Tuning a minibinder against a LuxR family regulator

The surface our binder covers is part helix and part loop. It offers a hydrophobic patch, a cluster of lysine and arginine side chains, and a long tail in which acidic and greasy residues mingle. It belongs to our target, a LuxR family transcriptional regulator from Mycobacteriales.

Here is the target's sequence: MPDTSTDADSYSGATPPGPDLTAREIEVLLTWLRVGTKAAAGRTLFIGTATVKSHLTRIRQKYMAVGRPAASKSALFIRAVQDGYIDITEWDDVGLTDPDITED

And here is the 80-residue minibinder we start from: SRQRRRYRRMRRFFRRLRRRFRRLKRRGITKAEADSILDTYENIVDPPGEDEEVKISAEFRRELNEFLKELIEILKKYLQ

Every complex we discuss is a computed model, and every binding outcome is a prediction drawn from such models, with nothing measured.

At the start, the binder's second helix lies against the target's Ser72, Lys73 and Ser74. The loop that follows pairs its acidic side chains with the target's Lys38, Arg43 and Lys53. The third helix covers the target's Phe77, Ile78, Val81 and Ile88, along with Val94 to Leu96 in the tail. We compare each mutant with the best design so far, which I call the incumbent.

We begin with K76G: probably a worse binder, by prediction. The binder's Lys76, in the third helix, rests against the target's Ile88, and with glycine there the model cannot place the binder reliably. Glycine removes the side chain and tends to loosen a helix, so either effect could contribute.

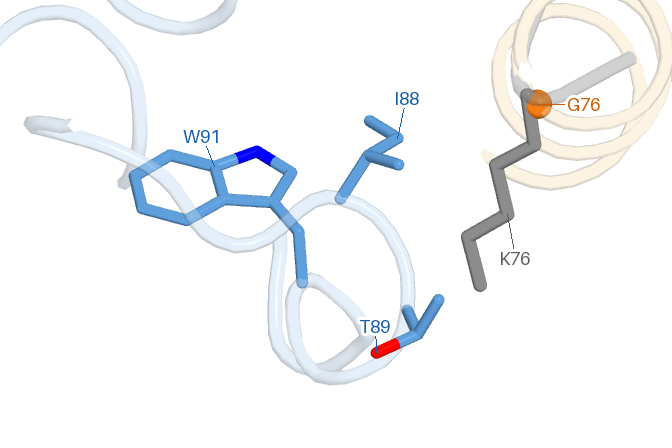
K76G laid onto the incumbent's pose, with the old side chain in gray, the new residue in orange, and the target's Ile88, Thr89 and Trp91 in blue. Only one of the repeated predictions is pictured each time, with dashes for its possible hydrogen bonds; a bond that most other predictions lack is treated as absent in the text.

It is I56V whose consequences we consider next: predicted binding worsens. Ile56, in the binder's loop, only grazes the target's Leu96, Ile101 and Glu103, yet shortening it by one carbon leaves no trustworthy pose. Such light contacts do not explain the loss.

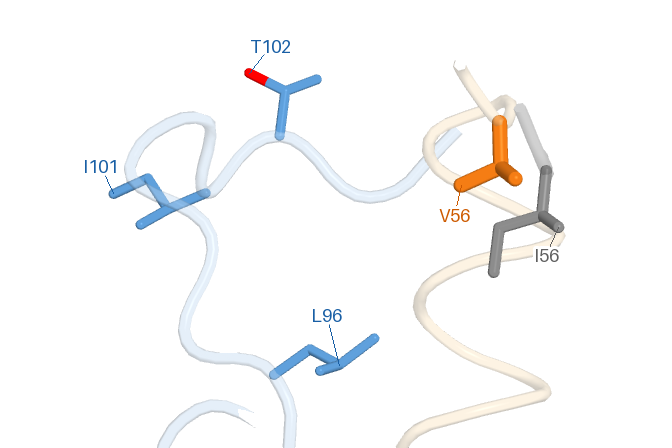
I56V beside the target's Leu96, Ile101 and Thr102.

The binder with K55Q roughly matches the incumbent in predicted binding. Its loop residue Lys55 leans on the target's Ile101, whereas glutamine finds no lasting partner. That contact and the positive charge both seem dispensable here, but with nothing gained, lysine stays.

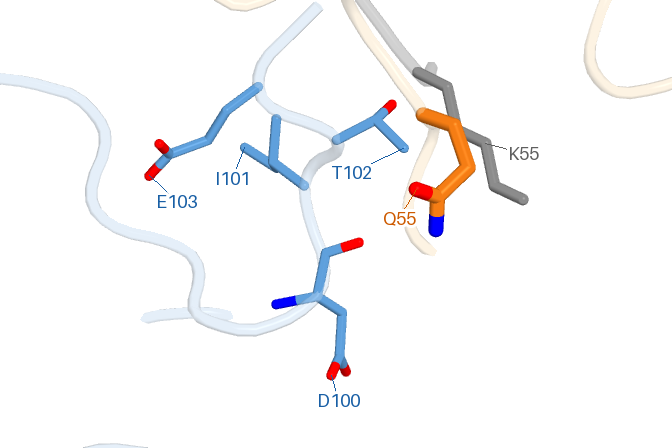
K55Q with the target's tail from Asp100 to Glu103.

Against the incumbent, D39Y is predicted to leave us a poorer binder. Asp39, in the binder's second helix, hydrogen bonds to the target's Ser72 and Ser74, including the latter's backbone. With tyrosine, the binder's placement becomes uncertain. A bulky ring probably cannot reproduce the close fit of a short carboxylate.

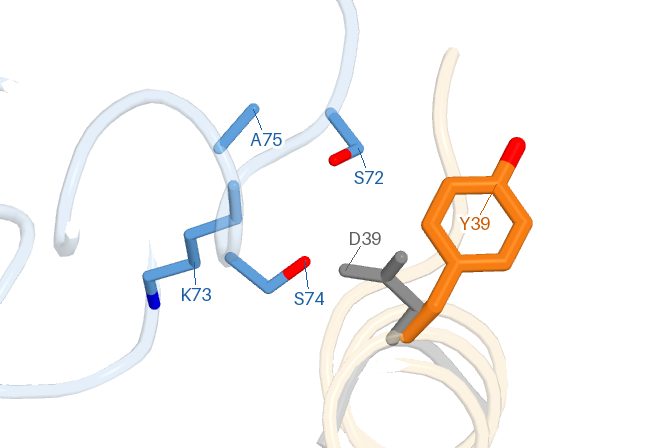
D39Y overlaid on the incumbent's pose, beside the target's Ser72, Lys73 and Ser74.

Now R61Y: the forecast is a worse binder. Arg61, in the binder's third helix, lies against the target's Leu96, and the tyrosine mutant yields no convincing complex. A ring could in principle cover a leucine, so arginine's reach or charge may be what is missing.

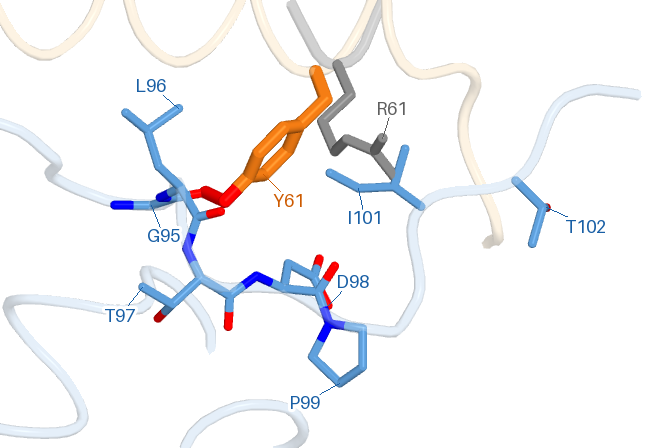
R61Y among the target's tail residues, including Leu96, Asp98 and Pro99.

For R61I, at the same position, the consequence is that computed binding weakens. Again the packing of arginine on the target's Leu96 gives way to an unreliable pose. Greasiness alone appears insufficient beside this acidic tail.

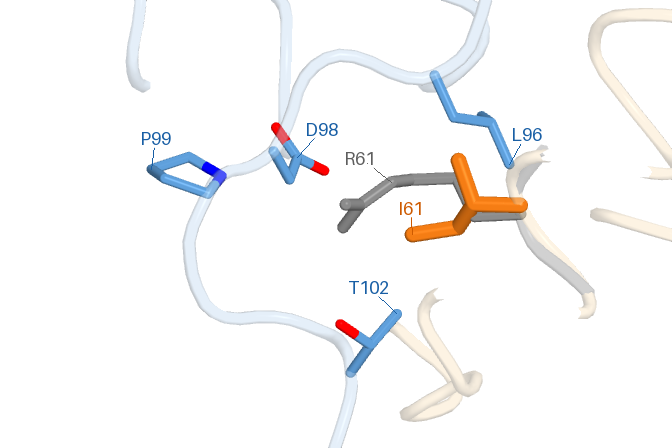
R61I superimposed on the incumbent's pose, with the target's Leu96, Asp98, Pro99 and Thr102.

The binder with D35Y is predicted to outbind the incumbent by a wide margin. Asp35, in its second helix, hardly reaches the target's Ser74, while tyrosine settles against the target's Ile78. The likely benefit is that an underused charge becomes a ring covering hydrophobic surface. The binder's Ile72 loses its contact with the target's Phe77, apparently an affordable price. This mutant becomes the incumbent.

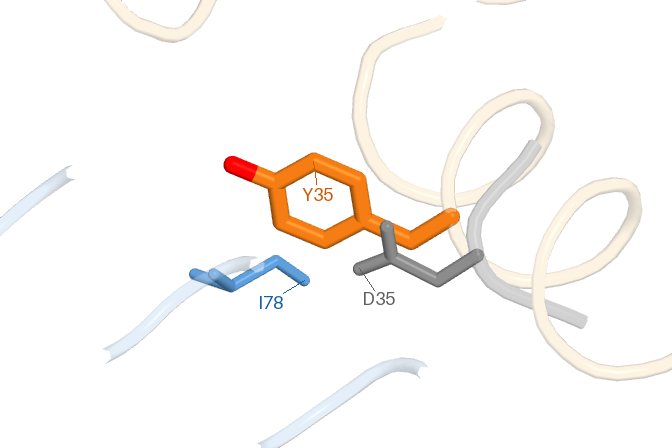
D35Y next to the target's Ile78.

Against this new incumbent, I56V is expected to make a poorer binder. The binder's isoleucine brushes the target's Leu96, Ile101 and Thr102, and valine keeps no consistent contact, although the binder's Ile72 regains the target's Phe77. Valine has now lost in two backgrounds, suggesting that isoleucine's shape matters to the loop.

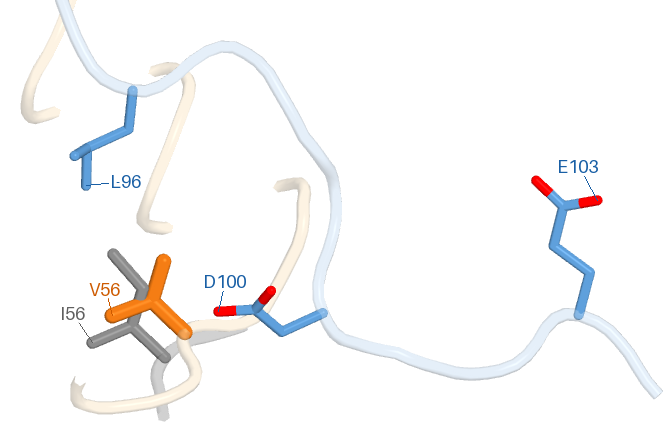
I56V with the target's Leu96, Asp100 and Glu103.

Next, L68F: probably a neutral change, according to the model. The binder's Leu68, in the third helix, sits against the target's Val94, and phenylalanine does the same. There seems to be room for a ring, but no reward for bulk alone. We keep leucine.

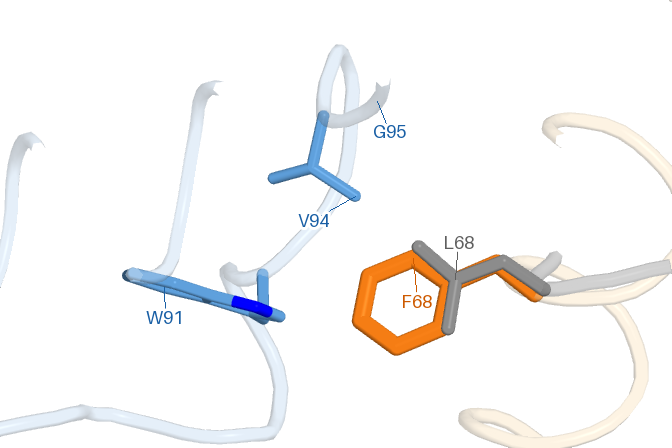
L68F beside the target's Trp91, Val94 and Gly95.

It is L68D that we turn to now, and predicted binding worsens sharply. Aspartate gives up leucine's packing on the target's Val94 and merely skims its Asp93 and Leu96. Losing hydrophobic contact while bringing a negative charge near another acid is a plausible cause.

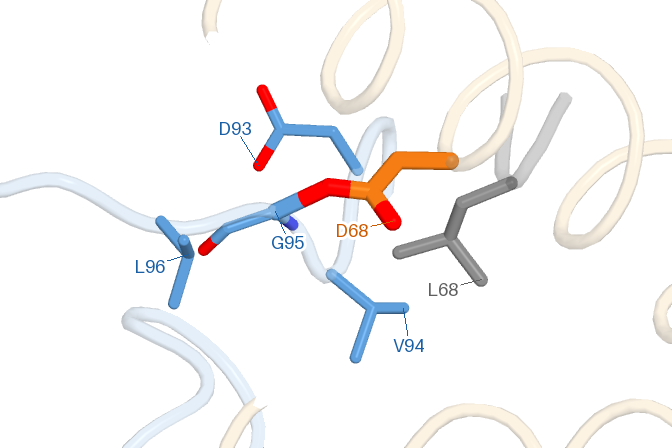
L68D with the target's Asp93 through Leu96.

The binder with I56H underperforms the incumbent in the prediction. Histidine actually packs against the target's Leu96, which isoleucine only brushes. Elsewhere, the target's Asp92 gains a salt bridge with the binder's Lys76, but also an unfavorable neighbor in the binder's Glu73. These mixed changes offer no clear explanation.

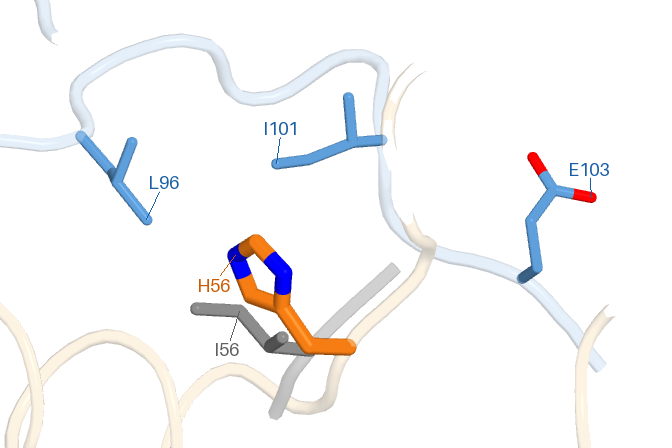
I56H near the target's Leu96, Ile101 and Glu103.

Compared with the incumbent, L38N is predicted to give a much poorer binder. Leu38, in the binder's second helix, nestles against the target's Ser74 and Phe77, and with asparagine no dependable pose emerges. The two side chains are similar in size, which points to hydrophobic character as the requirement.

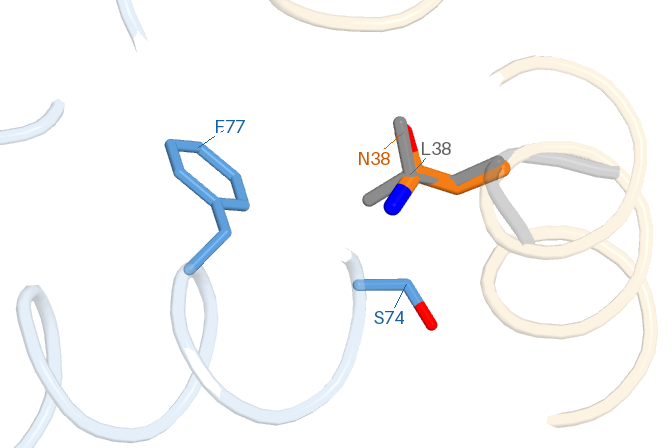
L38N laid onto the incumbent's pose, with the target's Ser74 and Phe77.

Then D39Q: in the model, a far worse binder. Aspartate's hydrogen bonds to the target's Ser72 and Ser74 dwindle to a glancing touch on Ser74, and the binder shifts. Its loop picks up the target's Asp100 and its Ile72 meets the target's Phe77, but its Asn65 and Leu68 lose their hold on the target's Val94 to Leu96. Since tyrosine also loses here, I infer that aspartate's short reach, its charge, or both help seat the binder.

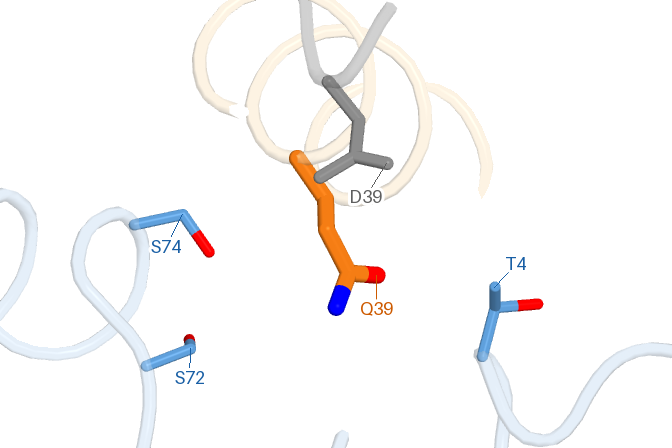
D39Q with the target's Thr4, Ser72 and Ser74.

With S57H, the consequence is that predicted binding improves. Ser57, in the binder's loop, has no regular partner, and histidine only lightly touches the target's Thr102 and Glu103. The more telling changes are nearby: the binder's Lys55 and Arg61 gain hydrogen bonds to the target's backbone at Asp100 and Leu96, respectively, and its Ile56 pairs backbone to backbone with the target's Ile101. Histidine may help indirectly, by aligning loop and tail. We carry it forward with D35Y.

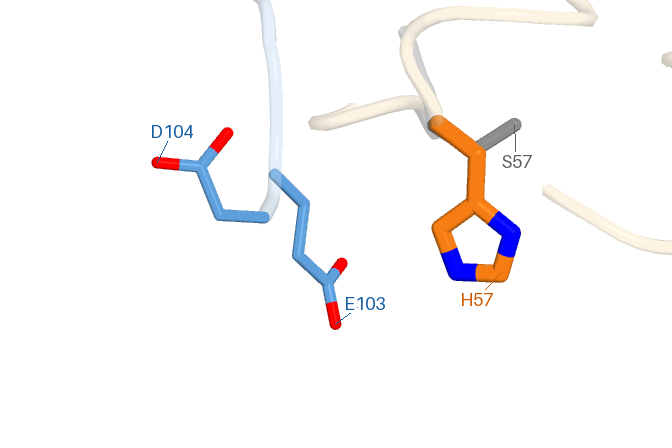
S57H beside the target's Glu103 and Asp104.

The binder with K76E is predicted to fall far short of the incumbent. Lysine rests on the target's Ile88 and Thr89, while glutamate keeps only Ile88. The pose moves, and the binder's loop loses contacts with the target's Asp100, Ile101 and Glu103. Taken with the glycine mutant, this suggests that a long, positive side chain suits this generally acidic stretch of the target.

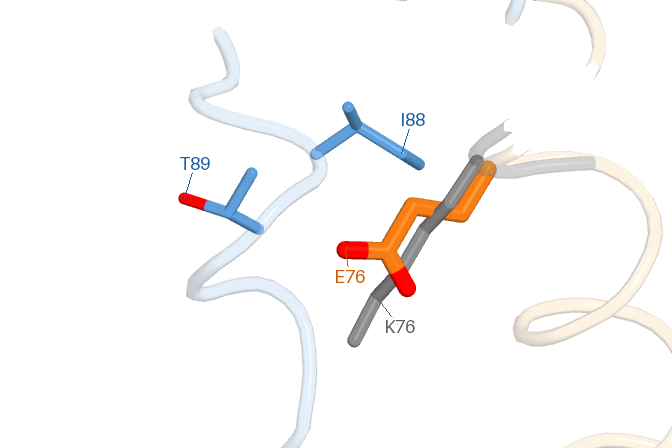
K76E beside the target's Ile88 and Thr89.

Against the incumbent, R61H is computed to leave a far weaker binder. Arginine by now packs on the target's Leu96 and hydrogen bonds to that residue's backbone and to the target's Thr102. Histidine lies against the target's Leu96 and Pro99 without those bonds, and the binder's Lys55 and Ile56 lose contacts with the tail. All three replacements tried lack arginine's long, charged, hydrogen-donating arm, which is probably the common problem.

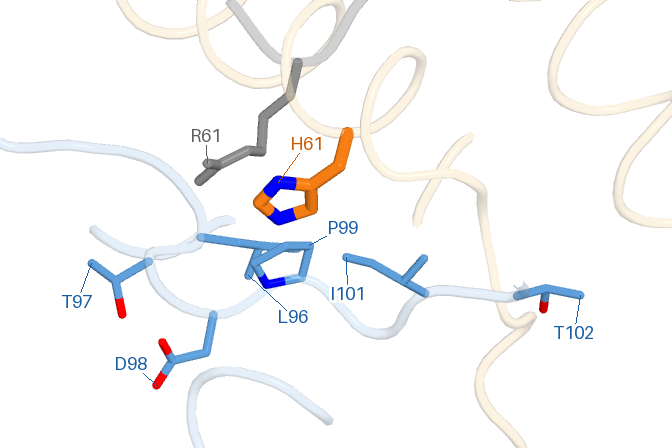
R61H among the target's tail residues, including Leu96, Pro99 and Thr102.

Now D46N: a much worse binder, the prediction says. Asp46, in the binder's loop, forms salt bridges with the target's Lys38 and Lys73, hydrogen bonds to the target's Trp32 and Lys38 backbone, and tucks against its Gly36 and Thr37. Asparagine has nearly the same shape, yet the model finds no secure placement, so the negative charge is very likely what matters.

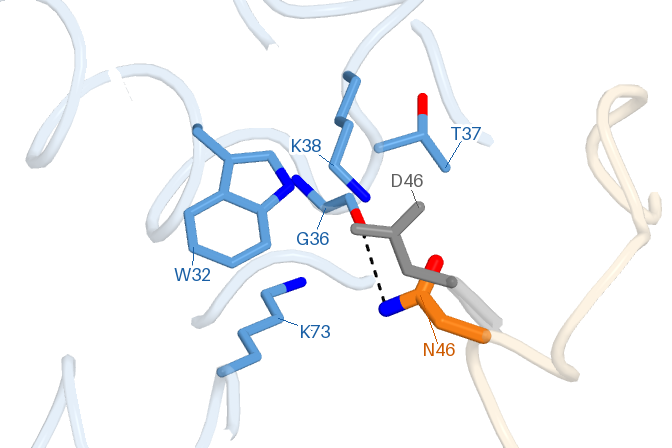
D46N with the target's Trp32, Gly36, Thr37, Lys38 and Lys73.

It is L68Y whose effect we examine here: modelled binding improves. Tyrosine keeps leucine's contact with the target's Val94 and adds a hydrogen bond to its Trp91. The binder's Asp46 and Ile72 also gain packing on the target's Lys73 and Phe77, respectively, though some contacts between loop and tail disappear. Phenylalanine is neutral in an earlier background, so the hydroxyl is the likely source of the gain. This mutation joins the incumbent.

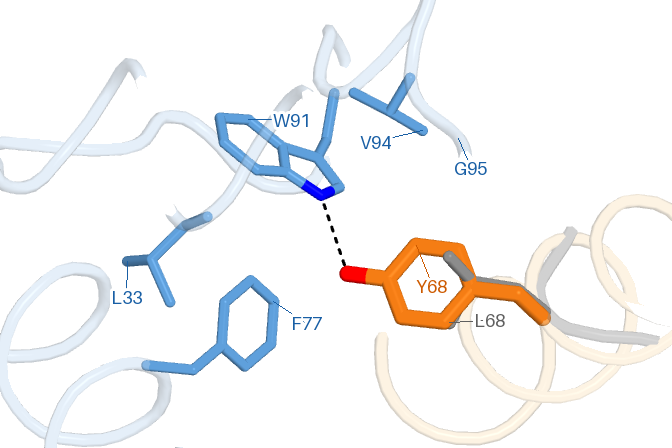
L68Y with the target's Leu33, Phe77, Trp91 and Val94.

The binder with A58H is expected to do about as well as the incumbent. Ala58, in its third helix, scarcely meets the target's Asp100, whereas histidine hydrogen bonds to it through its own backbone. The binder's His57 and Lys76 also gain contacts with the target's Thr102 and Thr89, respectively. Extra contacts need not mean stronger predicted binding, and alanine stays.

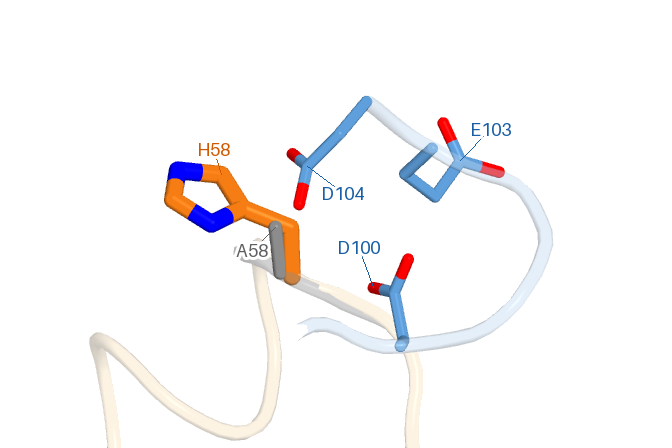
A58H near the target's Asp100, Glu103 and Asp104.

The best design overall is D35Y/S57H/L68Y, which has a confidently modelled interface and is predicted to bind far better than the starting design. Its sequence is: SRQRRRYRRMRRFFRRLRRRFRRLKRRGITKAEAYSILDTYENIVDPPGEDEEVKIHAEFRRELNEFYKELIEILKKYLQ

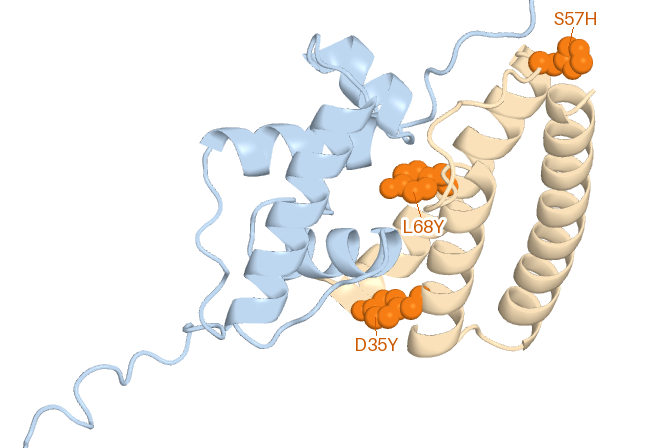
The whole final complex, with the target in pale blue, the binder in pale orange, and the side chains changed by D35Y/S57H/L68Y as orange spheres.

So what does this target want? On the binder's second helix, the predictions favor tyrosine at 35 to cover the target's Ile78, hydrophobic leucine at 38 against the target's Phe77, and a short aspartate at 39 by the target's Ser74. In the binder's loop, they favor a negative charge at 46 between the target's lysines, with isoleucine at 56 and histidine at 57 alongside the tail. On the third helix, they favor long, positive side chains, arginine at 61 and lysine at 76, and a tyrosine at 68 that both packs on the target's Val94 and hydrogen bonds to its Trp91.

The binder's positions 55 and 58 each tolerate the one replacement tried. What the predictions advise against is replacing its aspartates at 39 and 46 with neutral residues, even similar amides, making 38 polar, putting an acid at 68 or 76, stripping 76 to glycine, or giving up Ile56 or Arg61 merely because another side chain could also touch the tail.